# Substitutions in a minibinder against a Methanoregulaceae response regulator

The site on this target, a response regulator from Methanoregulaceae, poses a mixed chemical problem. A binder must cover a patch of aromatic and aliphatic side chains while accommodating the polar and charged groups beside it, which are costly to bury without a partner.

Target sequence: MALILIVEDNETIADSLSFFVKNFARYNTLVANSAEVAYDTLRKGVIPDLIILDIRLPGMDGIDFLSKIHRDTRLKKIKVIIHSSLPVDKVREDLEKRNIFIHHILEKPSSPGDLIATIQEALKENRKE

Starting minibinder, 78 residues: MSVAQQLARARSPQEIGRIAERAVAEAVRRGDLRPIRRLQREVRRSGDFTPDNRIIALHALKWYLGLAETRARELAAQ

This is the structural model for those sequences.
């Protein structure tokens, strides 16, 4: 069963997203309310199959967080969905400056259904032998 | 038919989501989220809901309300 790490500082959003992912996609979830907590979780050996990331976080921003995990060979394979209030083009531009490509970027507001479908698509992207 | 009644009679989680989204969007357009908080209380108390529709409706409202409140705080901080 897949583990989804939700990186979101708004507790209301995080709680409802966790509910939808658990109940409609049937994955396990873990919530980190900051990028610092998320990164600490990863460093302690909790490696999710996918991260849902809000780019606009207080403290360490989401792009700095992505740079840190992109540099780590154990962590860079983790699938990422960005859920951002910034326009998709702006997010891609900022990531390109860091040589980071994220395939799945959803602009807020999105429906829970669209987000779940995106999670399922991202997890399906494993190559078959 | 009231928004709460629409939510209670919805035939799918997707329909619940659309009703919740429209309700919050209208509240945002009018600049007043208090009707959504009243709606949440109504959904919690109403006898018209199945357990599944109630919990889905509450989480859909929470989702869209949280997004709206976060956006408002981001704009105020700029």
């Amino acid at each position: 069963m897949a583990l989804i790490l939700i990186v979101e500082d708004n507790e209301t959003i995080a709680d409802s997203l966790s509910f939808f992912v658990k109940n409609f996609a049937r994955y396990n979830t873990l919530v980190a309310n900051s990028a610092e907590v998320a990164y600490d979780t990863l460093r302690k050996g909790v490696i999710p199959d996918l991260i849902i990331l809000d780019i606009r976080l207080p403290g360490m921003d989401g792009i700095d967080f992505l740079s840190k995990i992109h540099r780590d060979t154990r962590l860079k394979k983790i699938k990422v969905i960005i859920h951002s209030s910034l326009p998709v083009d702006k997010v891609r531009e900022d990531l390109e400056k860091r040589n980071i490509f994220i395939h799945h970027i959803l602009e807020k507001p999105s429906s829970p259904g669209d987000l779940i479908a995106t999670i399922q698509e991202a997890l399906k992207e494993n190559r078959k032998e | 038919m009231s928004v709460a009644q629409q939510l209670a009679r919805a035939r799918s989680p997707q329909e619940i989501g659309r009703i919740a989204e429209r309700a919050v969007a209208e509240a945002v357009r009018r600049g007043d989220l208090r009707p959504i908080r009243r709606l949440q209380r109504e959904v919690r108390r109403s006898g018209d809901f199945t357990p599944d529709n109630r919990i889905i409706a509450l989480h859909a409202l929470k989702w869209y309300l949280g997004l709206a409140e976060t956006r408002a705080r981001e704009l105020a901080a700029q």

The binder lays its fourth helix across the site, from target Phe19, Phe20 and Phe24 at one end to target Asn10, Arg56 and Ser85 at the other. All structures and effects described here are computed predictions, with no binding measurements behind them. Each round makes one substitution in the parent, the best design up to that point, and is compared with it.

## Round 1: Y64F

Binder Tyr64, in helix 4, rests against target Pro112, and phenylalanine removes only its hydroxyl. Predicted affinity decreases, so tyrosine stays. The variant cannot be placed reliably on the target. The hydroxyl appears to contribute, although the parent's contacts do not show how.

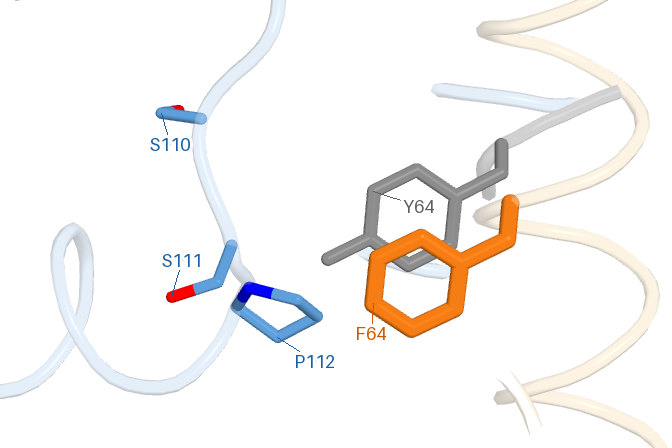
Y64F beside target Ser110, Ser111 and Pro112, with the old side chain in gray, the new one in orange and target residues in blue. Here and below, any dashes link polar atoms that lie close in one sampled model; a bond that most other predictions lack is treated as absent in the text.

## Round 2: G66F

Phenylalanine replaces binder Gly66, a helix 4 residue that only grazes target Asn10, Thr12 and Ile13. The variant is predicted to bind worse and is set aside. Its position on the target is uncertain. The helix probably passes too close to the target here to admit a large ring.

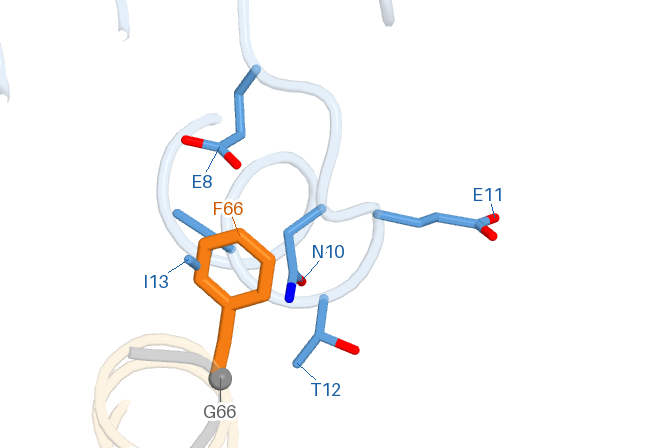
G66F laid onto the parent's pose, near target Asn10, Thr12 and Ile13.

## Round 3: Y64K

Lysine takes the place of binder Tyr64, exchanging the ring that lies on target Pro112 for a flexible, charged chain. Predicted affinity falls sharply, and the parent is retained. No dependable binding geometry emerges. Since phenylalanine costs less here, the ring itself probably matters, perhaps because aromatic faces stack well against proline.

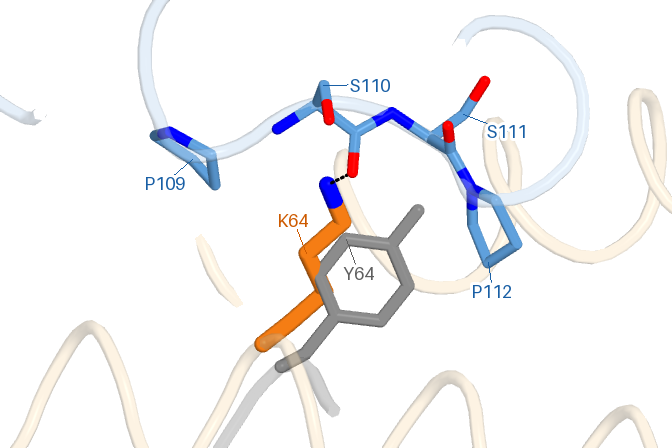
Y64K with target Pro109, Ser110, Ser111 and Pro112.

## Round 4: W63Y

Binder Trp63, in helix 4, becomes tyrosine. The tryptophan touches target Ile13, Ser16, Leu17, His83, Pro112 and Leu115 and hydrogen-bonds to the backbone of target Ser110. Predicted binding is stronger, and W63Y is carried forward.

Tyr63 keeps the backbone hydrogen bond and the packing against target Ile13, Ser16 and Pro112. It touches fewer residues, so the extent of contact does not explain the gain. The smaller ring may fit more easily while still offering a hydrogen-bond donor.

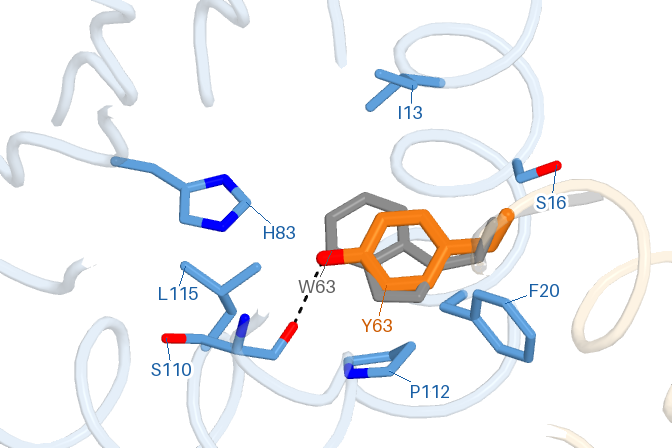
W63Y among target Ile13, Ser16, Phe20, His83, Ser110, Pro112 and Leu115.

## Round 5: Y63R

Arginine replaces the new binder Tyr63, which sits against target Ile13, Ser16 and Pro112 and bonds to the Ser110 backbone. The substitution is expected to hurt severely and is dropped. The modelled complex is poorly defined. Arginine can also donate hydrogen bonds, but its charge is probably costly to bury in this largely nonpolar pocket.

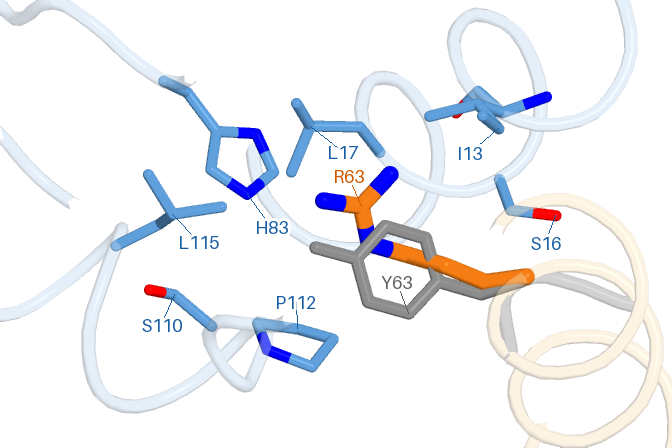
Y63R superimposed on the parent's pose, with target Ile13, Ser16, Leu17, Ser110 and Pro112.

## Round 6: L67A

Binder Leu67, one turn further along helix 4, contacts target Ile13, Lys108 and Pro109 and is here shortened to alanine. Predicted binding is much weaker, so leucine remains. The variant has no trustworthy placement. A methyl group presumably cannot fill the space between these target residues or shield their nonpolar surfaces from water.

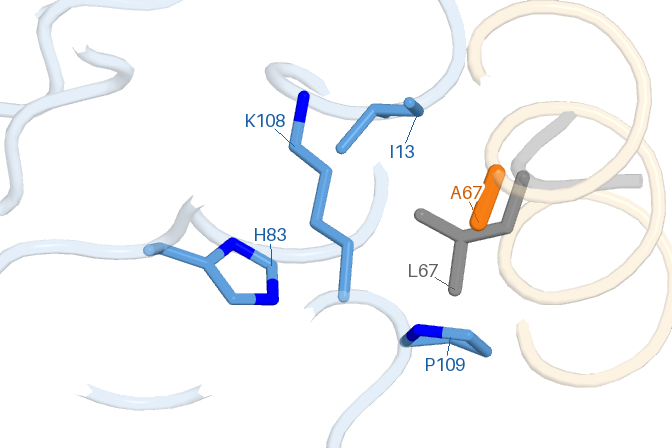
L67A with target Ile13, His83, Lys108 and Pro109.

## Round 7: R71H

Histidine is substituted for binder Arg71, a helix 4 residue that brushes target Ser85 at the edge of the interface. Predicted affinity falls, leaving the parent unchanged. His71 makes no consistent contact with the target. Its shorter reach may matter, though so faint a contact is an incomplete explanation.

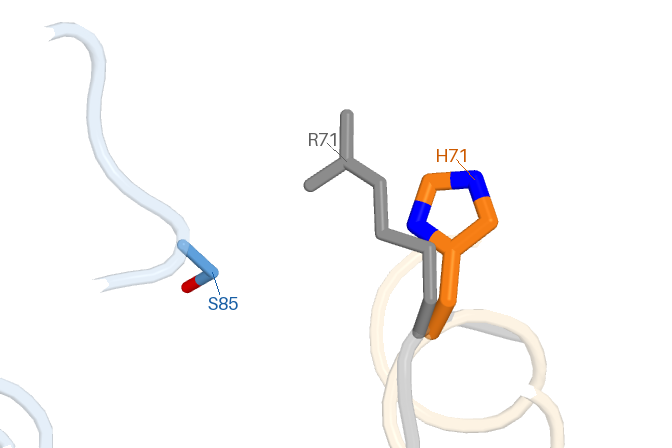
R71H and target Ser85.

## Round 8: R71L

The same binder arginine, with its light touch on target Ser85, is changed to leucine. This variant is predicted to bind far worse and is discarded. Like histidine, leucine fails to engage the target steadily, so the contacts do not account for the larger penalty. Both results would fit a position that prefers a long, polar, charged side chain.

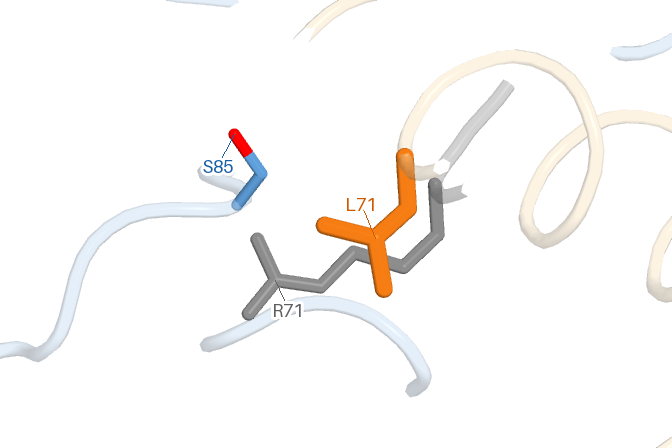
R71L and target Ser85.

## Round 9: I56L

Binder Ile56, early in helix 4, leans on target Phe24 and is exchanged for its isomer, leucine. Predicted affinity decreases greatly, and isoleucine is kept. The variant's binding mode is unresolved. Because size and hydrophobicity hardly change, the likely cause is shape: moving the branch point may spoil the fit against the target ring.

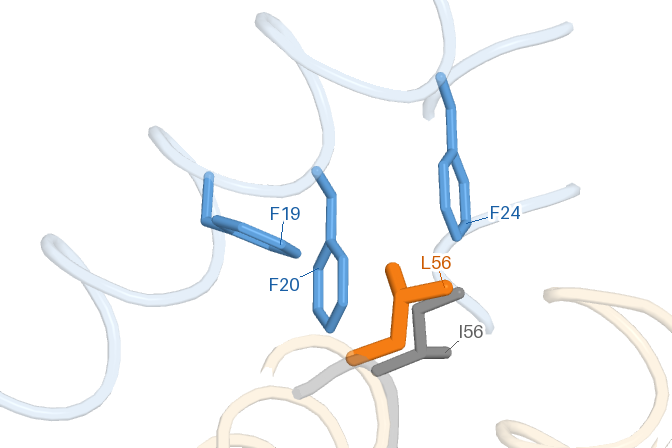
I56L beside target Phe19, Phe20 and Phe24.

## Round 10: T70I

Isoleucine replaces binder Thr70, which hydrogen-bonds from helix 4 to target Asn10. The change is expected to hurt substantially and is not adopted. The prediction gives no reliable arrangement of the two chains. Isoleucine shares threonine's branching but is larger and lacks the hydroxyl, so it probably crowds the target amide while depriving it of a partner.

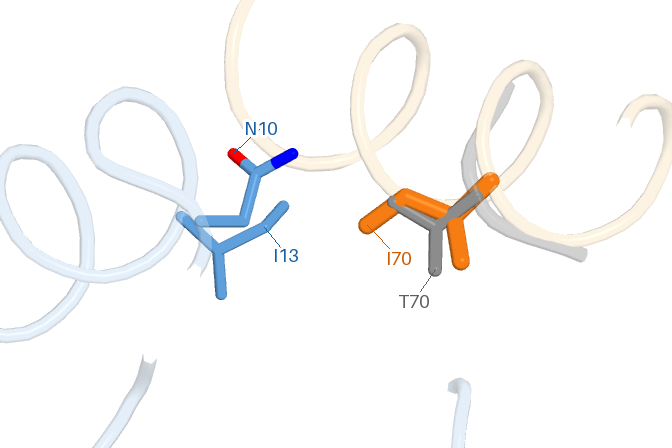
T70I with target Asn10 and Ile13.

## Round 11: A60R

Binder Ala60, in helix 4, makes only glancing contact with target Phe20 and is replaced by arginine. Predicted binding is far weaker, and the parent stands. Where the variant sits is unclear. A charged guanidinium group is probably a poor match for the nonpolar surface around the target phenylalanine.

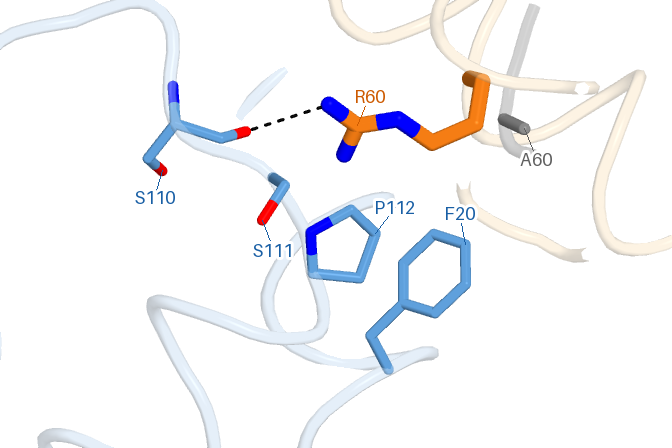
A60R near target Phe20, Ser110, Ser111 and Pro112.

## Round 12: Y63K

Lysine is tried in place of binder Tyr63, whose partners are target Ile13, Ser16, Pro112 and the Ser110 backbone. Predicted affinity falls steeply, so tyrosine is retained. As with arginine, the complex cannot be modelled with confidence. Together, the residues tried here suggest that the pocket prefers a hydrogen-bond donor on a neutral ring to one on a charged chain.

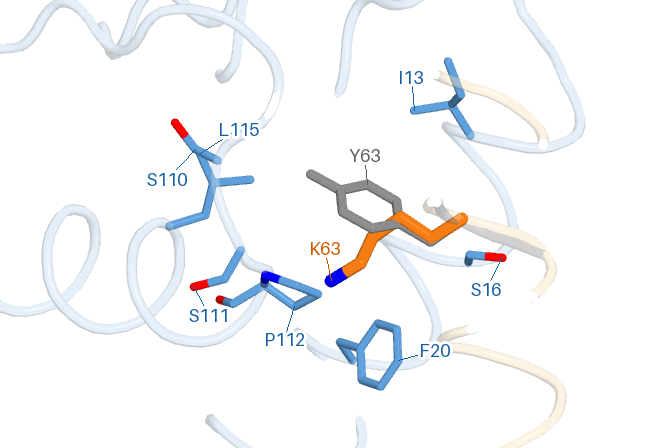
Y63K overlaid on the parent's pose, with target Ile13, Ser16, Phe20, Ser110 and Pro112.

## Round 13: A60F

Phenylalanine replaces binder Ala60, whose methyl group just reaches target Phe20. Predicted affinity rises sharply, and A60F joins W63Y in the parent.

Phe60 nestles against target Phe20, Phe24 and Pro112. Nearby, binder His59 gains a hydrogen bond to target Ser16, and binder Tyr63 now meets target Phe20. The ring probably fills a hydrophobic gap and helps seat the helix. The contrast with arginine suggests that added bulk helps here only if its chemistry matches the surface.

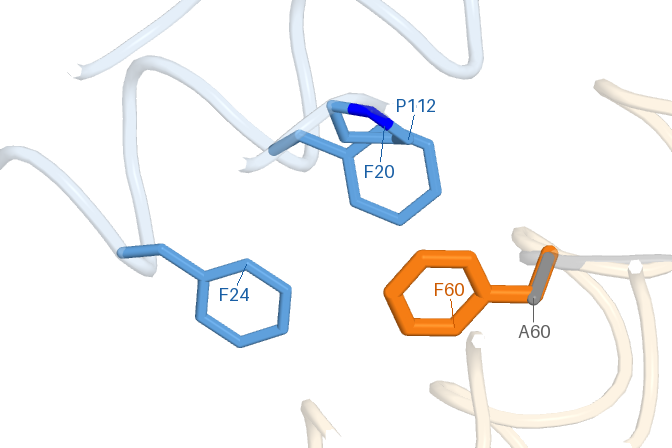
A60F with target Phe20, Phe24 and Pro112.

## Round 14: K62R

Binder Lys62, in helix 4, lies against target Thr12 and forms a salt bridge with target Asp15. With arginine in its place, predicted affinity is essentially unchanged, and the parent keeps lysine. Arg62 makes the same contacts, which suggests that either positive side chain can serve.

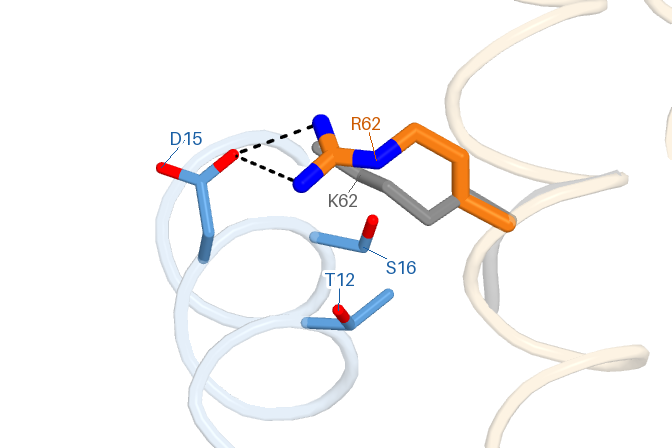
K62R beside target Thr12, Asp15 and Ser16.

## Round 15: H59Y

Tyrosine replaces binder His59, a helix 4 residue that touches target Phe19 and Phe20 and hydrogen-bonds to target Ser16 through both backbone and side chain. The variant is predicted to bind much worse and is not kept.

The binder shifts on the target. Tyr59 retains the backbone bond to target Ser16 but loses the side-chain bond. It packs against target Ser16, Leu17, Phe20 and Pro112 and bonds to the Ser110 backbone. Binder Asp52 gains contact with target Phe24, and binder Ile55 with target Phe20 and Asn23. Meanwhile, binder Pro13, Ile56 and Phe60 part from target Phe24, Phe19 and Phe20, respectively. The longer ring seems to win its new contacts by displacing a better overall arrangement.

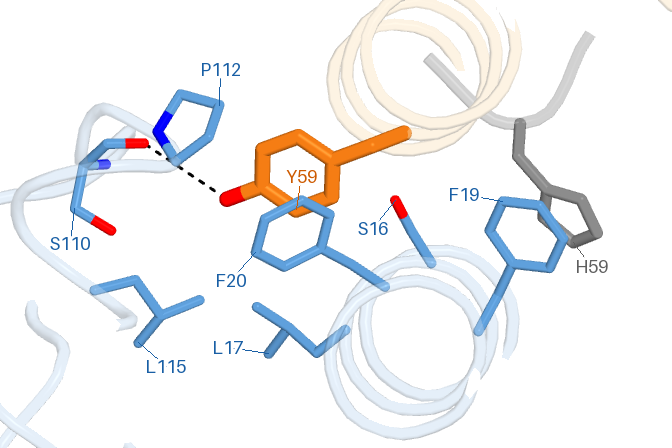
H59Y among target Ser16, Leu17, Phe19, Phe20, Ser110 and Pro112.

## Round 16: P13V

Binder Pro13, which reaches target Phe24 from helix 2, becomes valine. Predicted binding is about the same, so the parent does not change. Val13 also touches target Phe24, while binder Phe60 loses that contact and binder Tyr63 loses target Phe20. One small nonpolar residue apparently stands in for another, and the lost contacts carry no evident cost.

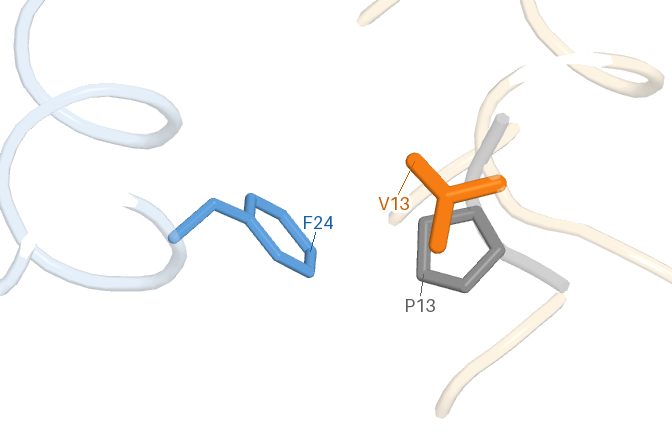
P13V and target Phe24.

## Round 17: P13W

Tryptophan replaces binder Pro13 at its contact with target Phe24. Predicted affinity increases, and the substitution is kept. Trp13 maintains that contact and extends to target Gly113. Glycine has no side chain to obstruct a flat ring, so the indole plausibly covers surface that proline and valine cannot reach.

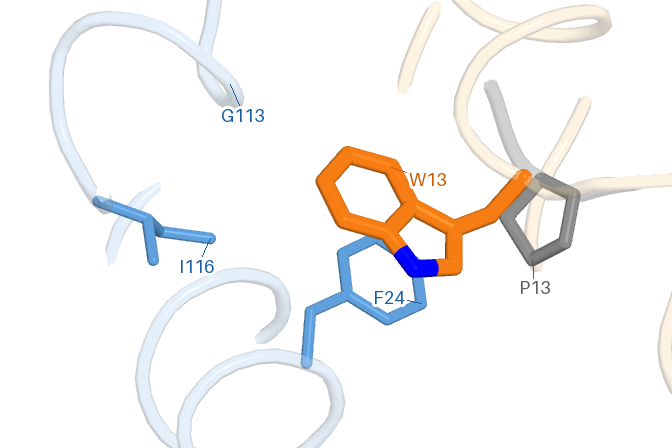
P13W with target Phe24, Gly113 and Ile116.

## P13W/A60F/W63Y

The best design overall is P13W/A60F/W63Y. It is predicted to bind far better than the starting design, and its interface is modelled with confidence.

Final sequence: MSVAQQLARARSWQEIGRIAERAVAEAVRRGDLRPIRRLQREVRRSGDFTPDNRIIALHFLKYYLGLAETRARELAAQ

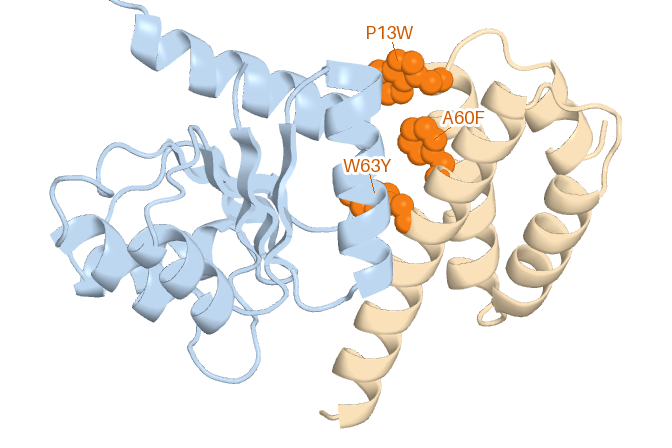
The whole final complex, with the target in pale blue, the binder in pale orange and the P13W/A60F/W63Y side chains as orange spheres.

## What the predictions favor at this site

The predictions favor a neutral, aromatic core on binder helix 4. Phenylalanine at position 60, the largest predicted gain, fits among target Phe20, Phe24 and Pro112. Position 63 suits a ring that can hydrogen-bond to the target Ser110 backbone, with tyrosine ahead of tryptophan, and position 64 prefers tyrosine over target Pro112. From helix 2, tryptophan at position 13 extends the covered surface toward target Gly113. Binder Ile56 and Leu67 flank the core and appear to depend on their branching and length, respectively.

Polar target groups are best met by polar partners: binder His59 for target Ser16, binder Thr70 for target Asn10, and lysine or arginine at binder position 62 for target Asp15. Arginine is preferred at binder position 71 for reasons the contacts leave unclear. Binder Ile55 lies on target Phe19, and binder Glu74 pairs with target Arg56 and Ser85, but neither position is tested.

The predictions argue against positive charge at binder positions 60, 63 and 64, a bulky ring at 66, a longer ring at 59, and aliphatic replacements at 70 or 71. They favor added aromatic bulk where the target offers open nonpolar surface, provided the surrounding packing and hydrogen bonds stay in place.